Residue replacements in a nanobody against an HTH cro/C1-type domain-containing protein

The target was a bacterial HTH cro/C1-type domain-containing protein.

Target sequence: MSKPEQDKLRKQFTRKLAIHLRSVREEKGLTQEDLAFKAGINTAYYSHLERGVYSPTMFVIWKIAEALKIDLENFMKGFDY

Starting nanobody, numbered sequentially: QVQLQESGGGLVQAGGSLRLSCAASGTLYNITGMGWYRQAPGKERELVAGITSGGSPVYADSVKGRFTISRDNAKNTVYLQMNSLKPEDTAVYYCAVQQYSRGGGYGLEEYWGQGTQVTVSS

The two are predicted to dock like this:
Amino acid sequence: MSKPEQDKLRKQFTRKLAIHLRSVREEKGLTQEDLAFKAGINTAYYSHLERGVYSPTMFVIWKIAEALKIDLENFMKGFDY
Amino acid sequence: QVQLQESGGGLVQAGGSLRLSCAASGTLYNITGMGWYRQAPGKERELVAGITSGGSPVYADSVKGRFTISRDNAKNTVYLQMNSLKPEDTAVYYCAVQQYSRGGGYGLEEYWGQGTQVTVSS
């Protein structure tokens, strides 16, 4: 896979993850600030995650799932990638 | 477990100031954040201000520029300085402390104070 093809796939995945993050947070009734605080994440960084700017590590994803009070497995089952 | 000792609430005139404090003690492993939530009658509990273990503050938009959160790490105590108080700030204010479980699970534990009433009259 070429570098340009890899970058395109990364952007597509990151956008789908951002949509999923927003959807789950809104279902739980949390603001971005509340979720970021509960997850121990900088609020500007979390905002960028929901805008599809960054690809988070699995550690960041786990912290978010813990803050949402859901299993990482269940969080990922709802992710349409 | 974790005990939270809150103080500083009360009745104050609009434009006045209050300082809340909350000291955490007990079984403290790895606190990820300390902060304040509030709940007005008929409304859901909302984050007012929080401070992470790294020292990054967060504020609700409604209190930015008026409220300041700070933390004394040595005493595991968080403070909320509330200036320019408005009647809309009237609520029960709850101290919140969050940490990860030590017991082999990666569960986030949340601890809440008993709440302190803040009443702002015009």

All structures and effects on binding were a model's predictions, not measurements.

The first candidate changed T to I at position 32 (CDR1) and S to D at position 56 (CDR2). Our model suggested that the pair enhanced recognition of the target. Neither old residue had a steady contact, whereas I32 grazed target F37 through G40 and D56 grazed target N42, perhaps widening the interface. This became the running best.

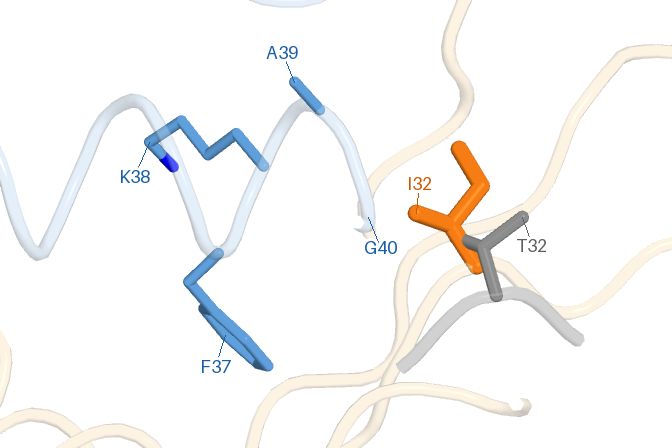
T to I at position 32, with the old side chain gray, the new one orange, and target F37 through G40 blue. Here and below, any dashes link polar atoms that lie close in one sampled model; the discussion ignores those that don't recur across predictions.

In CDR3, G to F at position 107 and L to I at position 108 made predicted binding much weaker. The G107 backbone had hydrogen-bonded to target E66, but the candidate could not be placed reliably, leaving its contacts unknown.

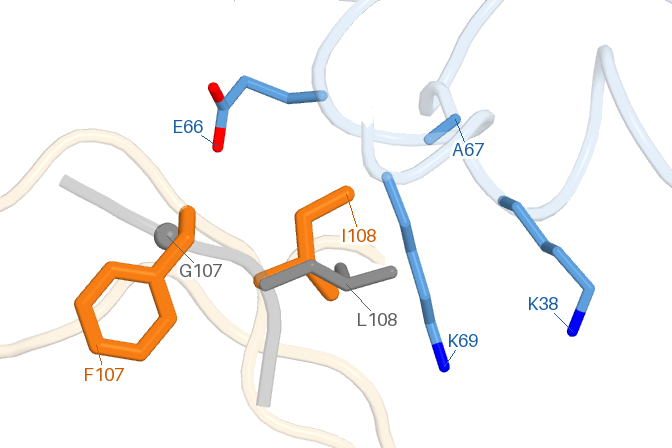
G to F at position 107 and L to I at position 108, near target K38, E66 and K69.

Per the model, I to T at position 32, Q to T at position 98 and Y to F at position 106 probably impaired recognition. In CDR3, the shorter T98 gave up packing against target F37 and K38, which may have outweighed F106's new contact with target W62.

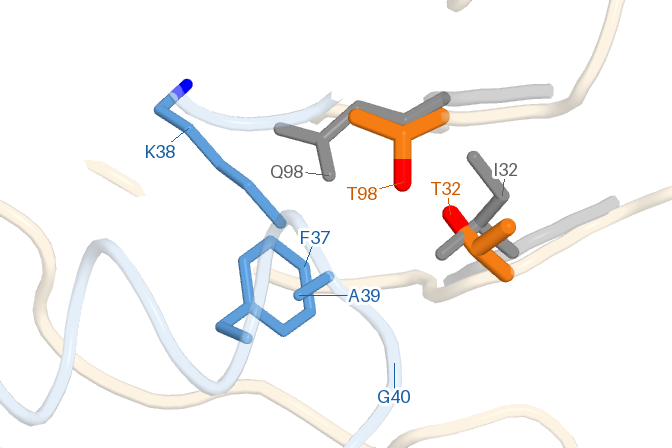
I to T at position 32 and Q to T at position 98, beside target F37 and K38.

Our model suggested that Y to R at position 100 with G to F at position 107 hindered recognition. R100 formed a salt bridge with target E66 but lost the tyrosine's packing against target W62, and position 107 lost its backbone bond. Charge pairing apparently did not compensate.

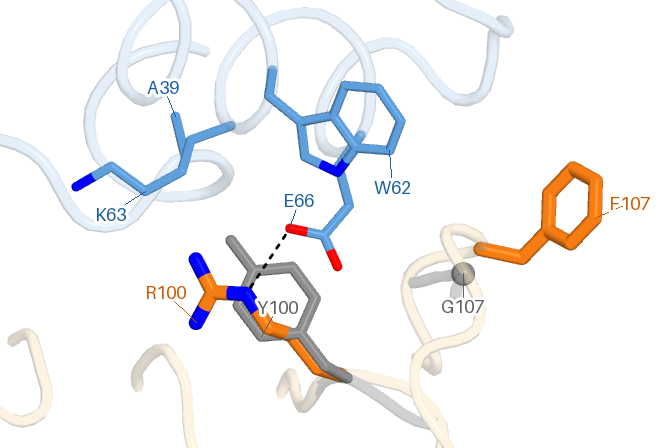
Y to R at position 100 and G to F at position 107, with target W62 and E66.

Predicted binding after Q to E at position 99 and G to F at position 107 was weaker. Position 99 had no steady contact either way, while F107 only brushed target E66, without glycine's backbone bond.

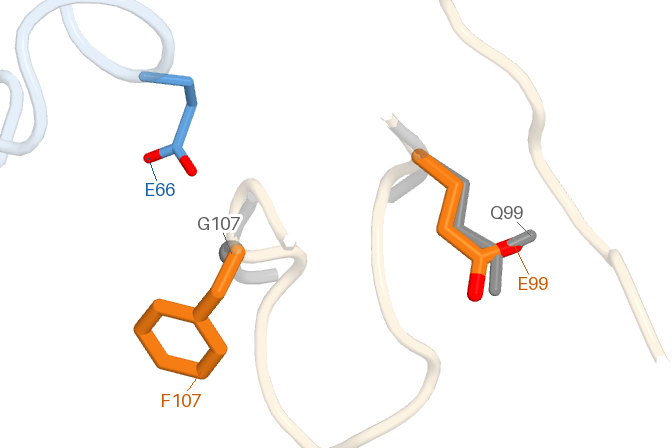
Q to E at position 99 and G to F at position 107, with target E66.

Per the model, Q to P at position 98 with G to F at position 107 probably enhanced recognition. P98 kept packing against target F37, though not K38. F107 retained the backbone bond to target E66 and lay against target K69, I70 and D71. Elsewhere, binder D56 gained a hydrogen bond to target N42, while framework Y37 lost one to target K38. Proline restricts the backbone and may have shaped CDR3 to seat the phenyl ring. This became the running best.

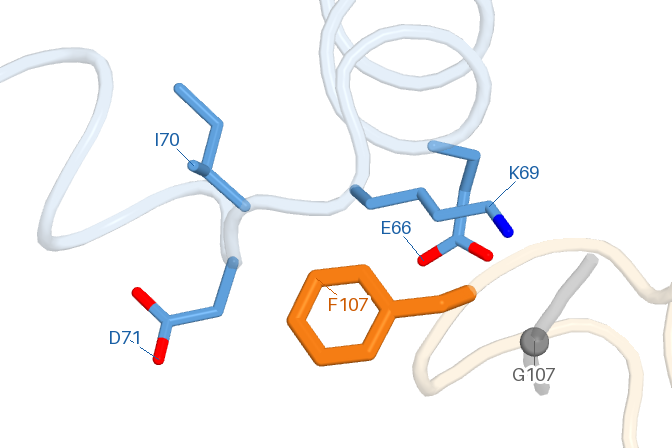
G to F at position 107, with target E66, K69, I70 and D71.

Our model suggested that I to S at position 32 and L to D at position 108 hindered recognition. S32 traded packing against target K38 for a hydrogen bond to its backbone. L108 had covered target K38, E66 and A67, whereas D108 held no steady contact, possibly repelled by E66.

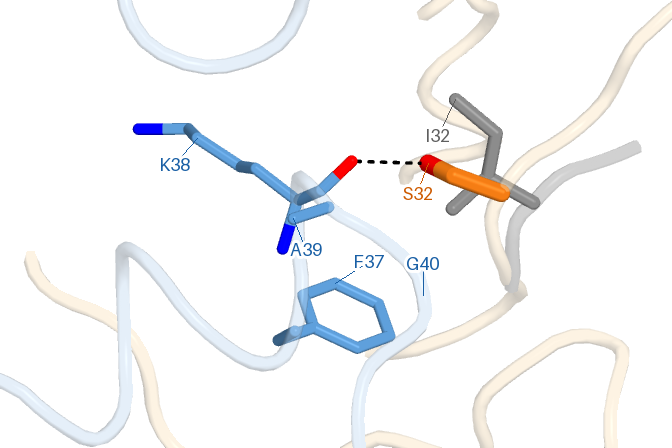
I to S at position 32, beside target F37 through G40.

Computed binding after T to V at position 52 and Y to L at position 59, both in CDR2, was much weaker. V52 added target F37 to its G40 contact, but L59 lost a light touch on target E33. Binder I32, D56 and V58 also lost packing, suggesting a wider disturbance.

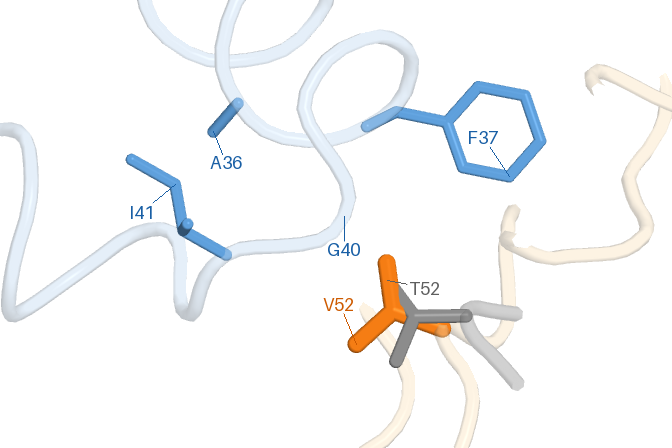
T to V at position 52, near target F37 and G40.

Per the model, G to K at position 105 and Y to V at position 106 probably impaired recognition severely. G105 had skimmed target W62 and E66, and the Y106 backbone had bonded to E66. No dependable structure emerged to explain the loss.

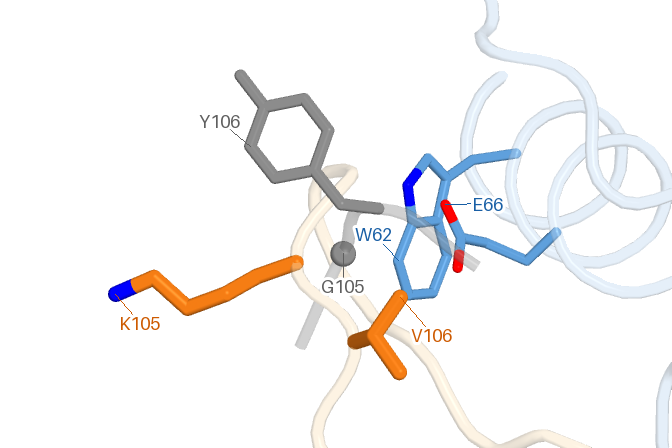
G to K at position 105 and Y to V at position 106, overlaid on the earlier pose with target W62 and E66.

Our model suggested that D to E at position 56, G to A at position 104 and L to V at position 108 greatly hindered recognition. E56 preserved the bond to target N42, and A104 lost a faint contact with target W62. The smaller V108 lost packing against target K38 and a backbone bond to target E66, plausibly part of the cost.

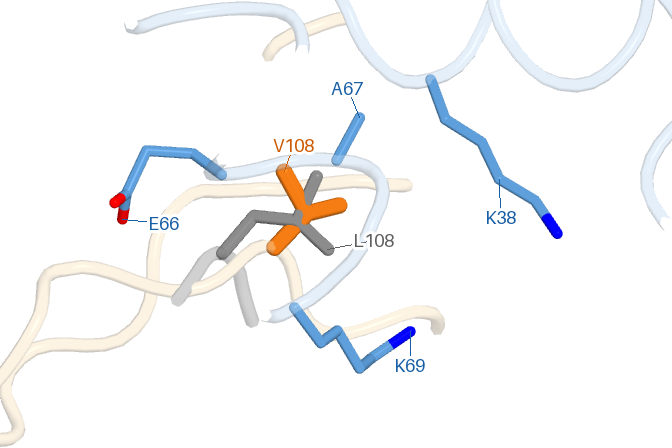
L to V at position 108, with target K38, E66 and A67.

Predicted binding after Y to F at position 100 and G to R at position 104 was weaker. F100 still lay against target W62 and E66, R104 held no steady contact, and binder I32 lost packing against target K38. These modest changes left the cause unclear.

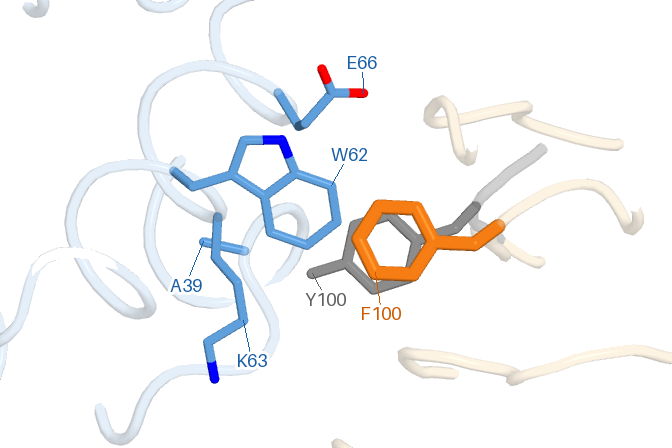
Y to F at position 100, beside target W62 and E66.

Per the model, G to N at position 33 (CDR1) and Y to F at position 106 probably impaired recognition sharply. G33 had sat close to target F37, perhaps leaving little room for a side chain, but the new placement was too uncertain to tell.

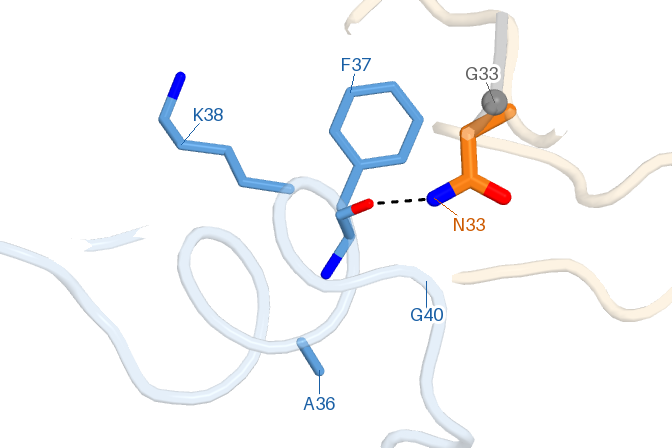
G to N at position 33, near target F37 and K38.

Our model suggested that P to E at position 98 and F to Y at position 107 strongly hindered recognition. Both added polarity where the old residues had packed, against target F37 and K69 through D71 respectively. The resulting complex was not modelled reliably.

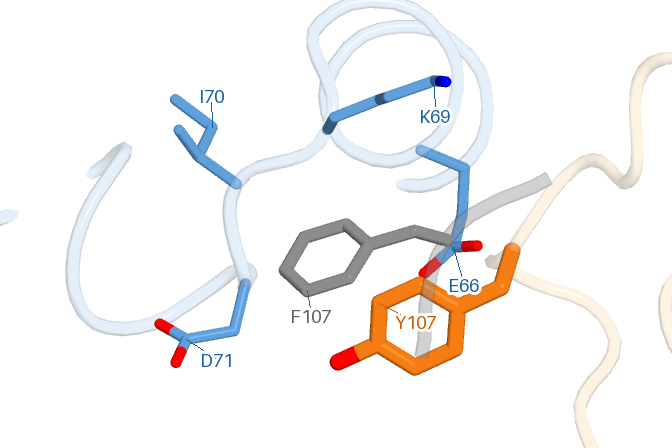
F to Y at position 107, overlaid on the earlier pose with target K69, I70 and D71.

Predicted binding after V to A at position 58, Y to K at position 106 and L to I at position 108 was stronger. In CDR2, A58 only grazed target E33, F37 and T43, where valine had packed. Positions 106 and 108 lost backbone bonds to target E66, though I108 still covered target K38, E66 and A67. Binder Y37 gained packing against target K38, but the contacts, mostly losses, did not explain the improvement. This became the running best.

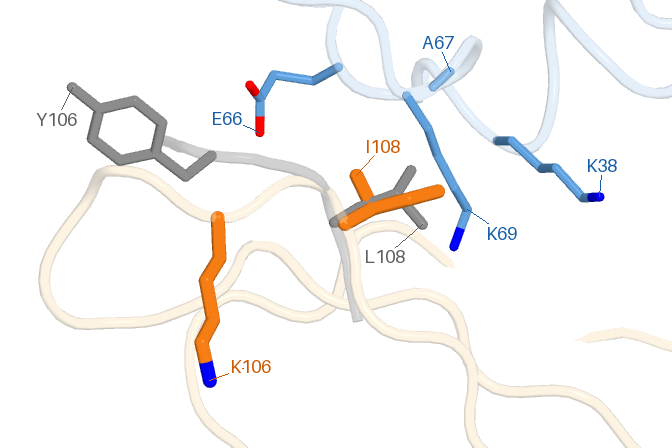
Y to K at position 106 and L to I at position 108, with target K38, E66 and A67.

Per the model, D to I at position 56 and P to L at position 98 probably impaired recognition. I56 touched target N42 without aspartate's hydrogen bond. L98 reached target K38 as well as F37, but perhaps gave up useful rigidity.

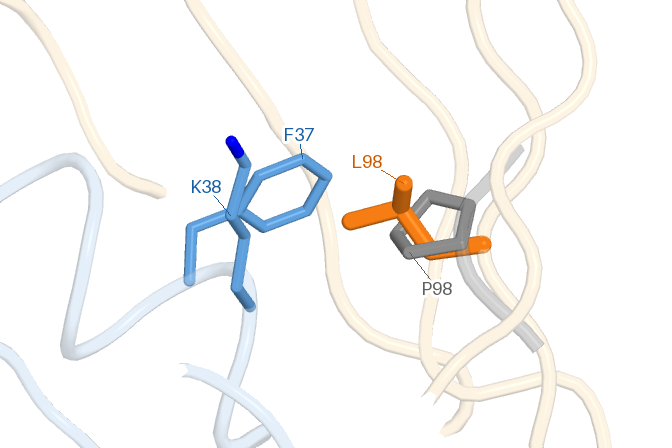
P to L at position 98, beside target F37 and K38.

Our model suggested that F to L at position 107 and E to D at position 110 greatly hindered recognition. L107 engaged target E66 instead of K69 through D71. D110 kept its charge but lost the salt bridges to target K38 and K69, presumably for lack of reach.

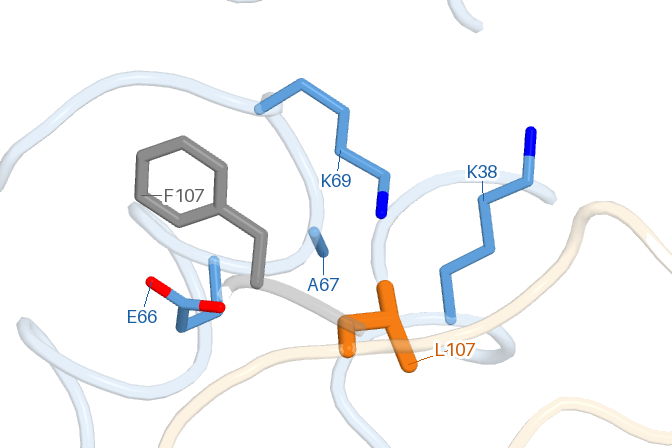
F to L at position 107, with the old binder overlaid on the new pose near target E66 and K69.

Computed binding after I to L at position 32, Y to L at position 100 and I to Y at position 108 was much weaker. L32 remained marginal and L100 still met target W62, while Y108 exchanged packing against target K38 for a bond to its backbone. The binder shifted, possibly to accommodate tyrosine's bulk, and F107 lost its packing against target K69 through D71.

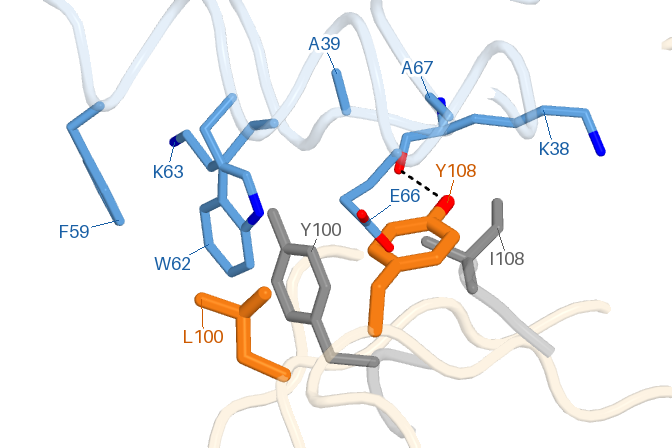
Y to L at position 100 and I to Y at position 108, with target K38, W62 and E66.

Per the model, G to A at position 33 and F to I at position 107 probably impaired recognition severely. A33 gained packing against target F37, but I107 only brushed target E66, and binder I108 stopped packing against target K38. A branched chain seemed a poor substitute for the flat ring.

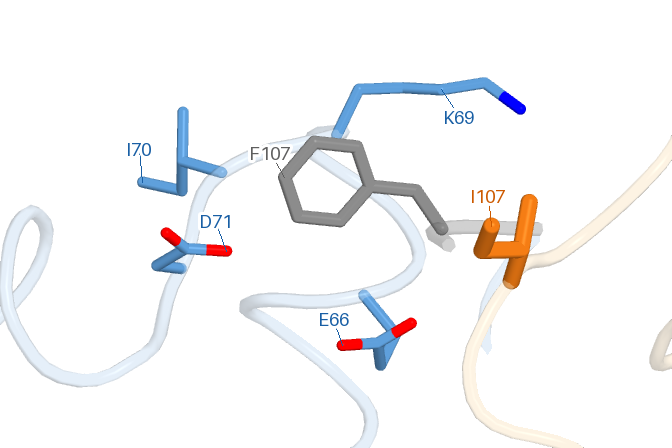
F to I at position 107, with target E66, K69, I70 and D71.

Our model suggested that I to L at position 51, A to R at position 58 and I to M at position 108 strongly hindered recognition. Both CDR2 positions had lightly touched target F37, so arginine may have crowded that surface, but there was no trustworthy structure to check.

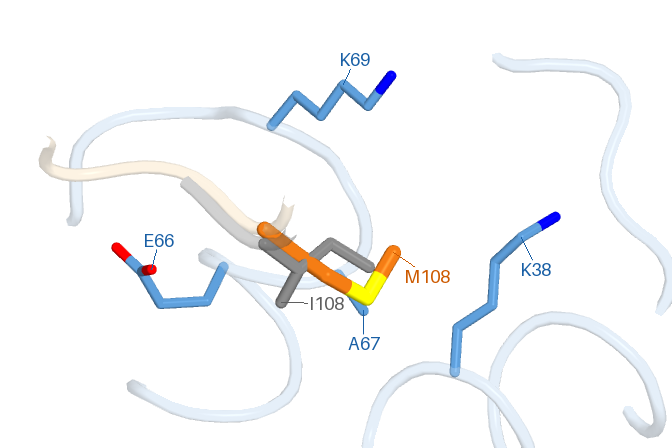
I to M at position 108, near target K38, E66 and A67.

The best design overall carried I32, D56, A58, P98, K106, F107 and I108, and was predicted to bind far better than the start, with a confidently modelled interface.

Final sequence: QVQLQESGGGLVQAGGSLRLSCAASGTLYNIIGMGWYRQAPGKERELVAGITSGGDPAYADSVKGRFTISRDNAKNTVYLQMNSLKPEDTAVYYCAVPQYSRGGGKFIEEYWGQGTQVTVSS

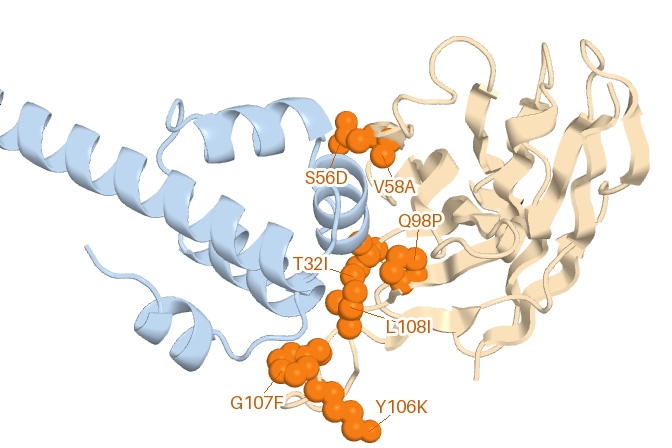
The final complex, with the target pale blue, the binder pale orange, and side chains differing from the start as orange spheres.

The predictions favored a binder that covered target F37 with framework Y37 and L47 and with P98, and offered hydrogen bonds from Y37 to target D34 and from D56 to target N42. In CDR3, they favored tyrosine at 100 against target W62, phenylalanine at 107 against target K69 through D71, isoleucine or leucine at 108 over target K38, E66 and A67, and glutamate at 110 bridging target K38 and K69. F107 was favored only alongside P98.

Because replacements came in groups, individual blame remained uncertain. Still, the predictions favored keeping the binder's glycines at 33, 104 and 105, and avoiding a large residue at 58, an aliphatic one at 107, a charged, smaller or aromatic one at 108, and a shorter acid at 110.